The protein to be bound here is an FxLYD domain-containing protein from Actinoallomurus, and the binder is a 77-residue minibinder made of three helices.

Target sequence: MRRALILAATAGLLAGCGGQHRGSAAGPPEKDVRLTSCVLSRKLHAGVVHGVITNTAGRAAGYVVQIDIIDGGGNPVDTALHAETEVAPGANVKFSASGVQTYNGKITCRVASVQRTPR

Starting design: MNRLKKFLELFEEFKEIFKKKSKRAYRLFLQIEKIFLNEVKRIRRRYPKKKKEFNLKIFKLFKKFVDFIIIIFKIAN

Backbone model:
Amino acid sequence: MRRALILAATAGLLAGCGGQHRGSAAGPPEKDVRLTSCVLSRKLHAGVVHGVITNTAGRAAGYVVQIDIIDGGGNPVDTALHAETEVAPGANVKFSASGVQTYNGKITCRVASVQRTPR
Amino acid sequence: MNRLKKFLELFEEFKEIFKKKSKRAYRLFLQIEKIFLNEVKRIRRRYPKKKKEFNLKIFKLFKKFVDFIIIIFKIAN
């Protein structure tokens, strides 16, 4: 009896997997964002980040992107935020965003989080 | 310091507007509020005794967040 129950559970899992459609299933939203530059701007007195959002979700979506600005010691010291109300499926959207503070020396930027909201 | 208090009060008003719109809008606003408060802490730490510089940076921060909040409201359902 115990062996028959195990086989039935295994068959149920295989049947679930076999019925699955694999089409345009979206990956993690963070993979939709690529940063292309991260530099200090004397004009803006802040770090400025450039990037690209590519909507891989298969339907239109809004995006909220949080970017950490990191100092030469590896410390997150500022944040840049960007939002798009709607990005068409497969579209590439270039963006720029800035923090509010400047720093001595080099900075780097890192995507901290991405929210992707189906439209 | 009164400016920061007024900005926090305006954040509470925005929070209620988002809460009335939807659960998802409310959760998104709470994430944004957390980011704002963390940035206020960073600015406080950098300008502990320079009240004028602190107020200027807080105003710059708040202005960016208001512009951002308007866009997020359009996203939220």

In the starting pose, helices 2 and 3 did the work and helix 1 had no listed contact with the target. Helix 2 ran along the target's strands: R42 lay by P76 and V77, E39 hydrogen-bonded to T79, I35 sat against Q66 and L81, and Q31 hydrogen-bonded to Q115. Helix 3 began at the loop around the target's V100, with K57, K60, L61 and K64. It continued through F65 and F68, over L81, H82, A83 and V64, and finished with K74 and I75 near T85 and T117. Nothing here was tested at the bench: both the poses and the verdicts come from a structure prediction model's own rating of each interface, so read them as predictions.

The first candidate carried K60L + L61Y + K74R + I75T, all on helix 3, and is predicted to bind far worse, so the starting design was kept. K60 had hydrogen-bonded to the backbone of the target's L44 and V100, L61 had lain against V100, and K74 and I75 had covered T85 and its surroundings. The model no longer settled on a dependable placement, so there are no new contacts to compare. One plausible factor is that K60L removed a charged, hydrogen-bonding side chain, but the four substitutions can't be separated.

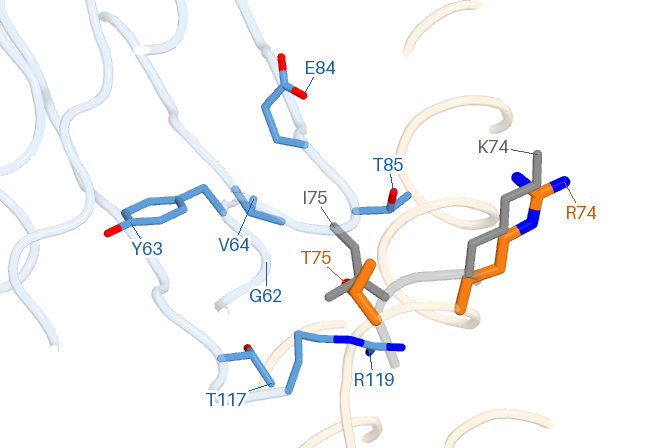
Close-up of I75T and K74R near the target's E84, T85, T117 and R119, with the old side chains gray, the new ones orange and the target's residues blue. Each close-up shows one of several predicted models, with close polar atoms joined by dashes; only those that persist from model to model count as bonds in the text.

Next came L28V, a single substitution on helix 2. It is expected to be a weaker binder, and L28 stayed. Leucine had made only marginal contact with the target's V64 and Q115; valine kept a marginal contact with Q115 alone. Valine is smaller, which probably explains the lost reach to V64. R46 also lost its hydrogen bond to Q101 in this pose.

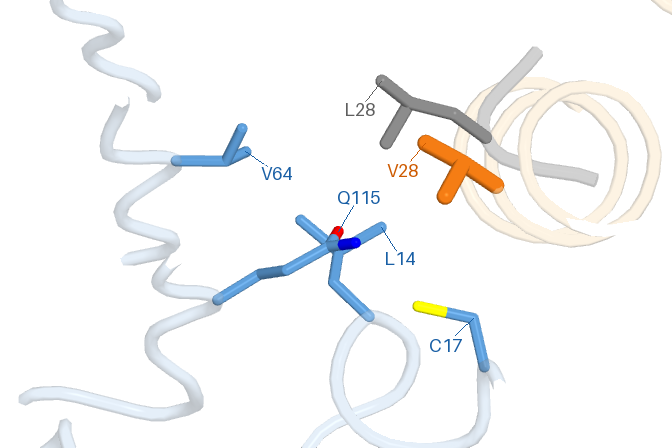
Close-up of L28V beside the target's V64 and Q115.

K57F, at the start of helix 3, left the predicted binding about level, and it was not carried forward. The lysine had hydrogen-bonded to the backbone of V100 in the target's loop; the phenylalanine instead rested against V100, Q101 and T102. The likely reading is that broad nonpolar contact made up for the lost hydrogen bond.

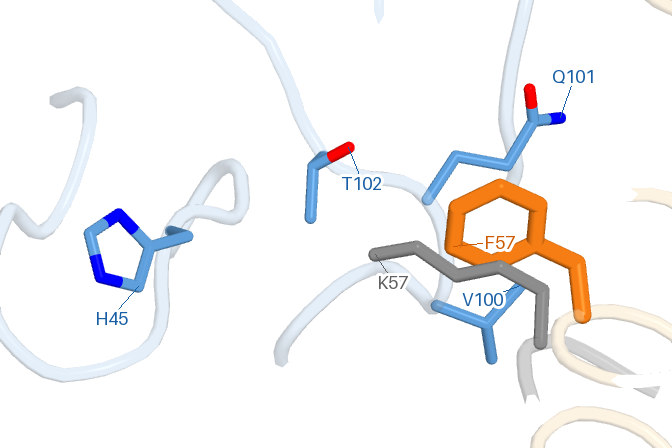
Close-up of K57F at the target's V100, Q101 and T102.

I35T + K57D paired a change in the middle of helix 2 with one at the start of helix 3. This candidate is predicted to bind worse, and the best design so far was still the starting one. I35 had sat against the target's Q66 and L81. T35 hydrogen-bonded to Q66 and touched T79, but lost L81, while D57 kept only slight contact with V100 and Q101. Threonine is smaller and more polar than isoleucine, so it probably suits the greasy L81 less well, though K57D may share the blame.

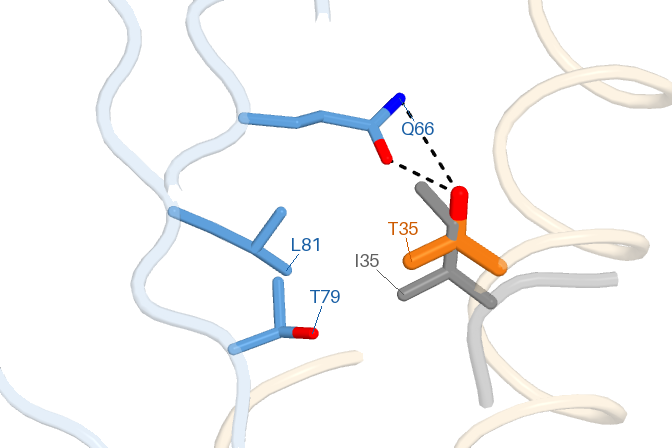
Close-up of I35T with the target's Q66, T79 and L81.

A76F changed a residue at the very end of helix 3, and it is predicted to bind better, so F76 was carried forward. Alanine had no steady contact with the target there; phenylalanine lay against T117. The larger aromatic surface is the probable reason. Nearby, I71 gained contact with E84 and a backbone hydrogen bond to T85, and L28 sat more firmly on Q115.

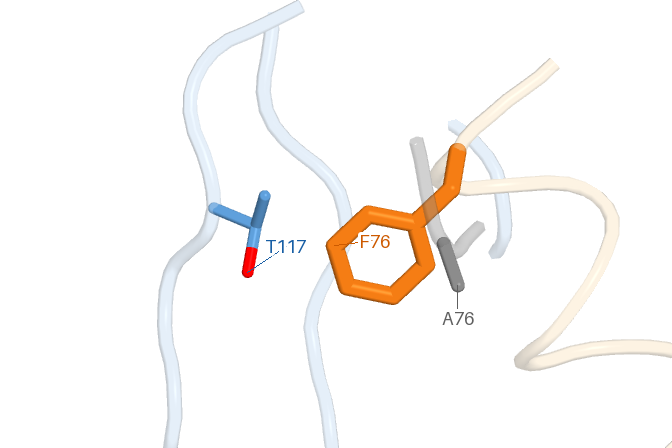
Close-up of A76F and the target's T117.

L28M + Q31I changed two helix 2 residues about one turn apart. The modelled interaction got stronger, and both became part of the best design so far. M28 kept the contacts leucine had with the target's V64 and Q115. At position 31, a hydrogen bond to Q115 gave way to nonpolar contact with the same residue. The added greasy surface from isoleucine may have helped, but the pair was only tried together.

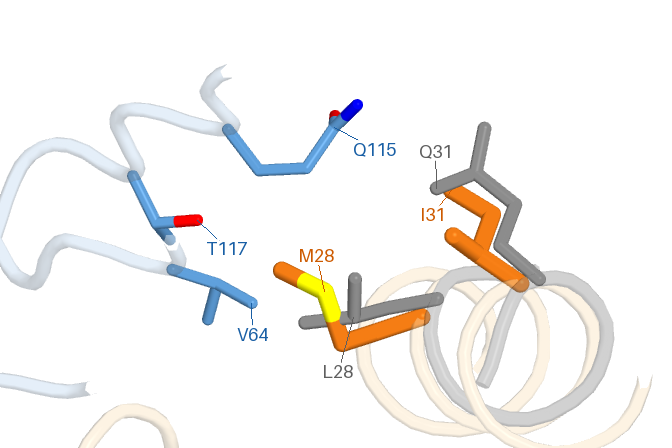
Close-up of L28M and Q31I around the target's V64, Q115 and T117.

N55E + K57R came at the start of helix 3, and predicted binding hardly moved, so neither was kept. Position 55 had no steady contact with the target before or after. R57 made the same hydrogen bond to the backbone of V100 as the lysine had, which fits two side chains that share a positive charge. K60 did lose its hydrogen bond to the backbone of L44, without visible cost.

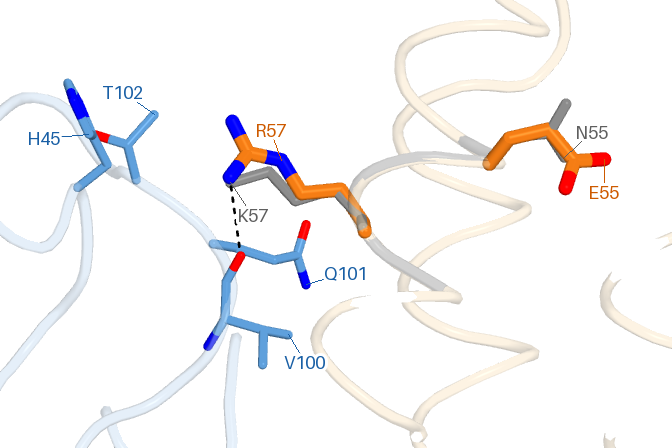
Close-up of K57R and N55E near the target's V100, Q101 and T102, with the old binder laid onto the new pose.

I31S + I43Y + R46T + F68G touched both binding helices and is predicted to bind far worse; the best design so far was unchanged. I31 had covered the target's Q115, I43 had sat by Q101, R46 had hydrogen-bonded to Q101 and to the backbone of T102, and F68 had covered V64, L81, H82 and A83. The pose was too uncertain to show what replaced them. Glycine has no side chain to fill the space of a phenylalanine, so F68G is a reasonable suspect, though not an isolated one.

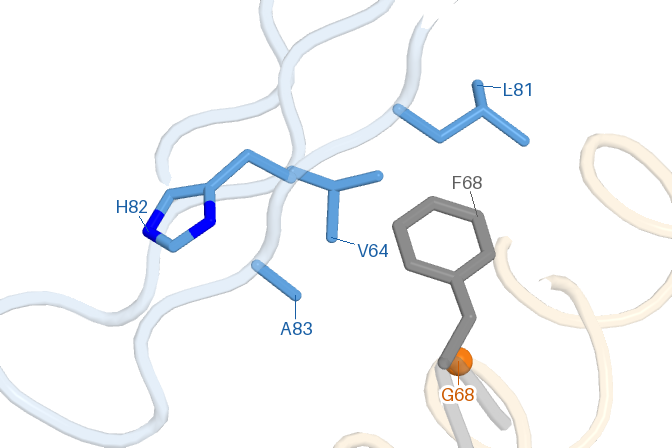
Close-up of F68G by the target's V64, L81, H82 and A83, with the variant laid onto the earlier design's pose.

R24E, near the start of helix 2, reversed a charge and came out about equal in predicted binding. The arginine was retained. It had hydrogen-bonded to the backbone of the target's P118, and glutamate had no steady contact at all. That contact probably contributed little.

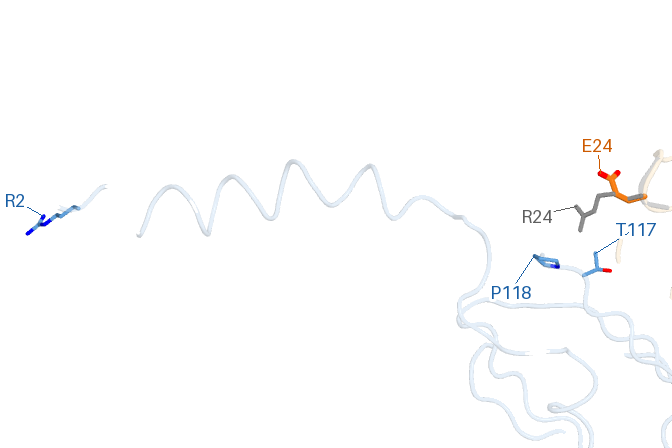
Close-up of R24E near the target's R2, T117 and P118.

M1N + R46K + L56E + I72V is predicted to bind better, and all four were carried forward. Positions 1 and 56 had no steady contact with the target in either version. K46, late in helix 2, kept the hydrogen bonds to Q101 and to the backbone of T102 but lost the arginine's packing against Q101. V72, on helix 3, still touched V64 but no longer A83. These contacts don't explain the gain, and no single substitution can be credited.

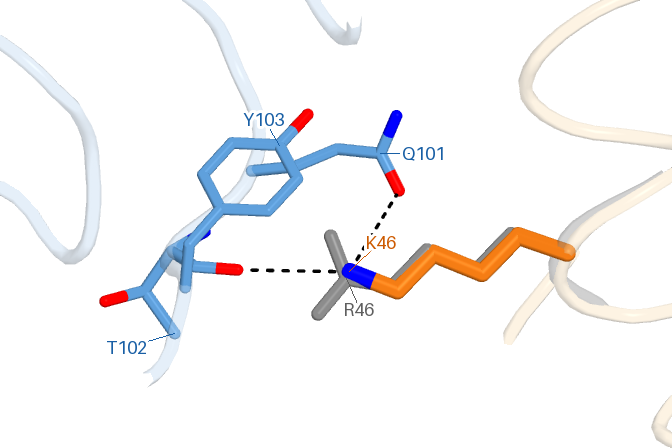
Close-up of R46K at the target's Q101, T102 and Y103.

E39L + R42M + K57F + K74Q removed four charged side chains, and the modelled interaction got much weaker. The best design so far stood. E39 and R42 had both hydrogen-bonded to the target's T79, K57 to the backbone of V100, and K74 had lain against T85. No trustworthy pose came back. K57F alone had been neutral earlier, so the trouble more likely lies with the other three or with the combination; leucine and methionine can't replace the side-chain hydrogen bonds to T79.

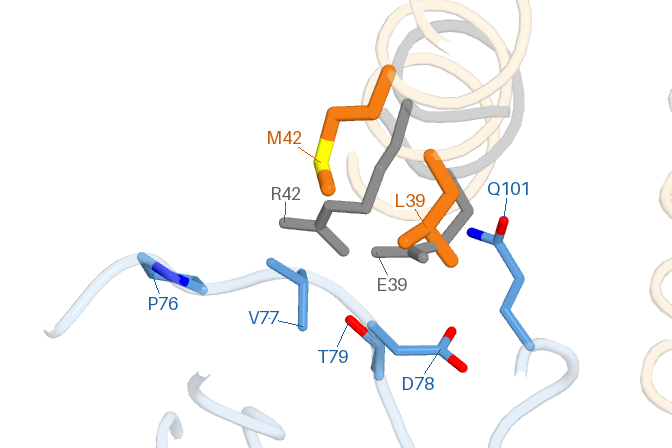
Close-up of R42M and E39L at the target's V77, D78 and T79, with the variant laid onto the earlier design's pose.

E39R + L61R + I71V + I75L is also expected to be a far weaker binder, and none of it was kept. E39 had bonded to T79 despite sitting near the like-charged D78. L61 had covered V100, I71 had touched A83 and E84, and I75 had rested on G62, T85 and T117. Again the model gave no firm placement. L61R puts a charge where a greasy side chain met a valine, which may have hurt, but the set can't be untangled.

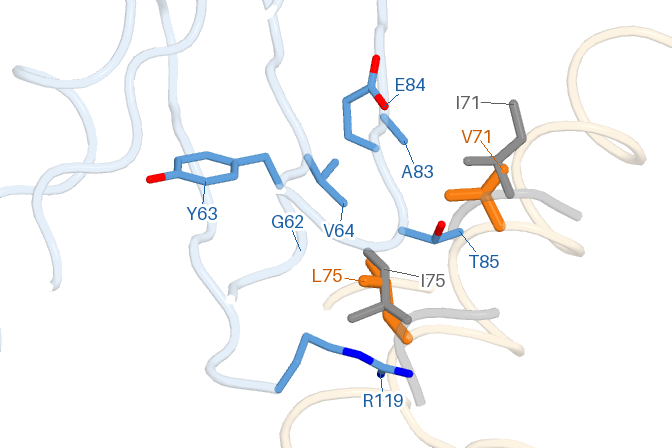
Close-up of I75L and I71V near the target's G62, A83, E84 and T85.

R3E + F7L, both on helix 1, made no real difference to predicted binding and were dropped. Neither position had steady contact with the target before or after, which fits the flat result.

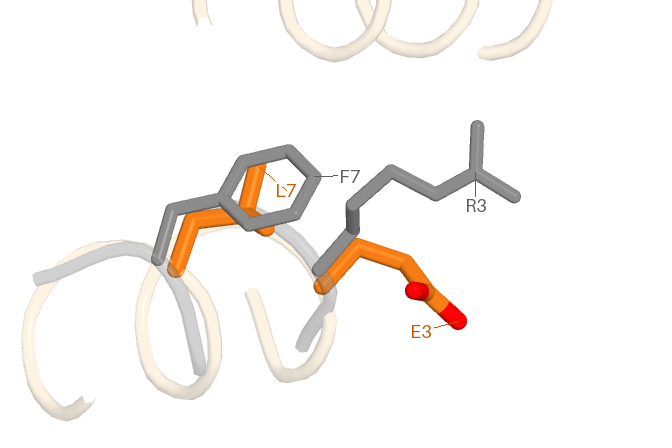
Close-up of R3E and F7L, with no target residue close enough to be drawn.

R3E + I43T combined a helix 1 change with one on helix 2, and predicted binding was again about the same; the best design so far kept R3 and I43. Isoleucine had only grazed V100 and Q101, while threonine hydrogen-bonded to Q101. K60 lost its hydrogen bonds to the backbone of L44 and V100, and K57 gained one to T102. Those shifts may have offset each other.

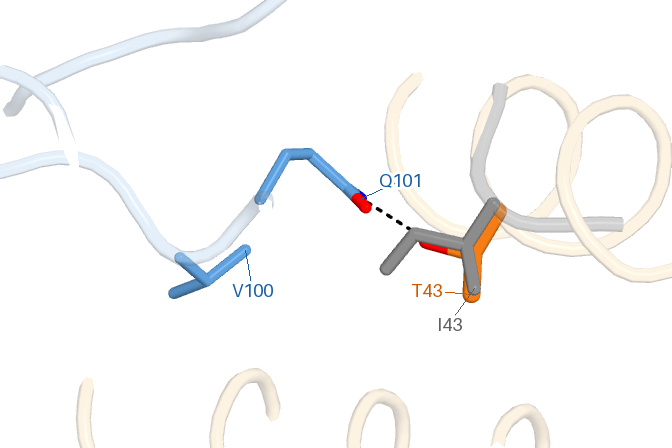
Close-up of I43T beside the target's V100 and Q101.

I75M + F76L, at the end of helix 3, is predicted to bind worse, so I75 and F76 remained. M75 kept its backbone hydrogen bond to R119 and reached Y63 and V64, but lost T117. L76 lost T117 too, and only grazed R119. Losing the aromatic ring at 76 is a likely contributor, in line with the gain from A76F, though I75M came along with it.

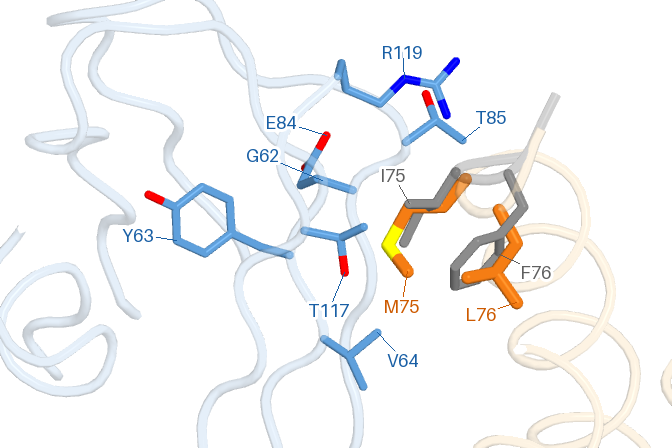
Close-up of I75M and F76L around the target's V64, T85, T117 and R119.

I43T + I71E left predicted binding roughly level and was not adopted. T43 again hydrogen-bonded to Q101. I71 had lain against A83 and E84, with a backbone hydrogen bond to T85; E71 only skimmed A83 and T85. E39 and R42 also let go of T79, with E39 turning to V100 and Q101. The contacts don't show why so much rearrangement cost so little.

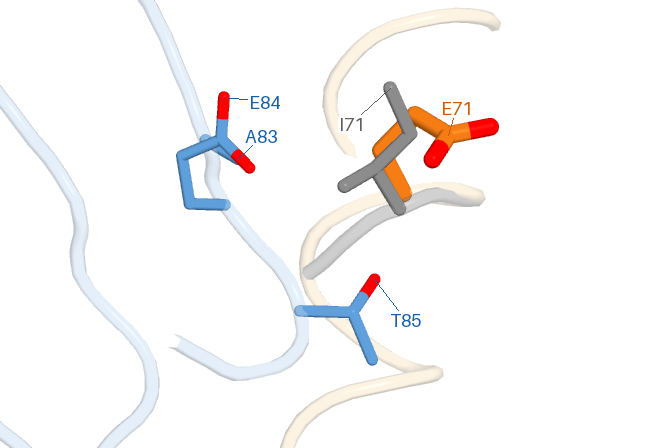
Close-up of I71E by the target's A83, E84 and T85.

I70K + N77Q, near the end of the chain, was another near tie, and the best design so far stayed put. Position 70 had no steady contact with the target either way. N77 had made a backbone hydrogen bond to R119, which Q77 reduced to a light touch. That bond was probably worth little.

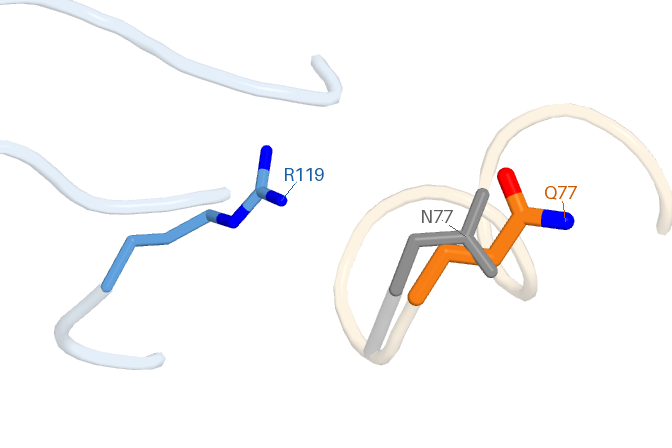
Close-up of N77Q and the target's R119.

K19E + K50G, on helix 1 and in a loop, did not shift predicted binding noticeably, and neither was taken up. Both positions lacked steady contact with the target throughout, so there was little for either substitution to disturb.

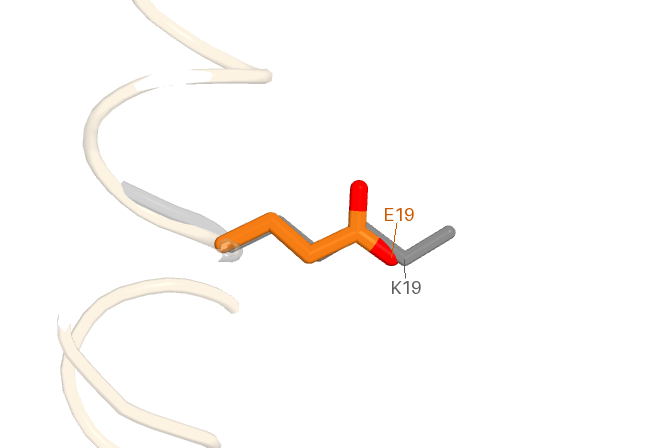
Close-up of K19E, with no target residue close enough to be drawn.

The overall best is therefore the design carrying M1N + L28M + Q31I + R46K + L56E + I72V + A76F, and it is predicted to bind far better than the starting one.

Final design: NNRLKKFLELFEEFKEIFKKKSKRAYRMFLIIEKIFLNEVKRIRRKYPKKKKEFNEKIFKLFKKFVDFIIIVFKIFN

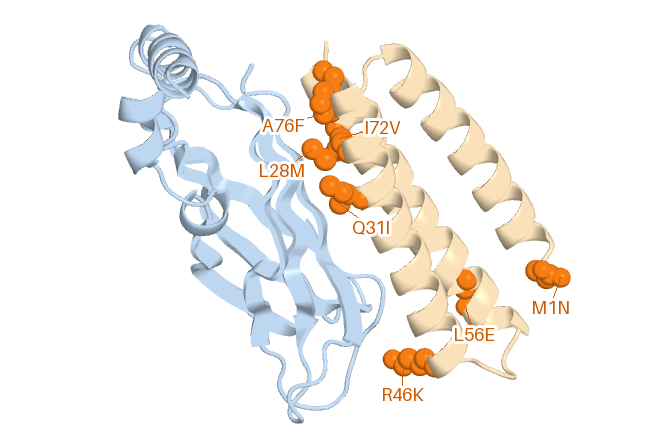
The whole final complex, with the target pale blue, the binder pale orange and the side chains that differ from the start shown as orange spheres.

So what does this target want from a binder? The predictions favor a greasy center with polar contacts around it. On helix 2, position 28 favors a long nonpolar side chain over valine for V64 and Q115, and isoleucine at 31 looks good against Q115, though it was only gained alongside L28M. I35 and F68 cover L81, and the candidates that shrank them did worse, in company with other changes. At 76, a large aromatic is the best-supported choice, because A76F was tried alone.

Around the V100 loop, K60 and K64 supply hydrogen bonds and L61 nonpolar cover. Position 57 is forgiving: lysine, arginine and phenylalanine all looked similar, while aspartate appeared only in a weaker pair. Position 46 wants a side chain that can hydrogen-bond to Q101 and T102, and lysine does that. I'd keep E39 and R42 for T79, since the groups that replaced them fared badly, but that evidence is shared with other substitutions. The same caution applies to K74 and I75.

What to avoid, on these predictions, is trimming the greasy contacts or changing several interface residues at once. Positions 3, 7, 19 and 50 offer little to gain, and R24, despite its contact, could be swapped without predicted loss.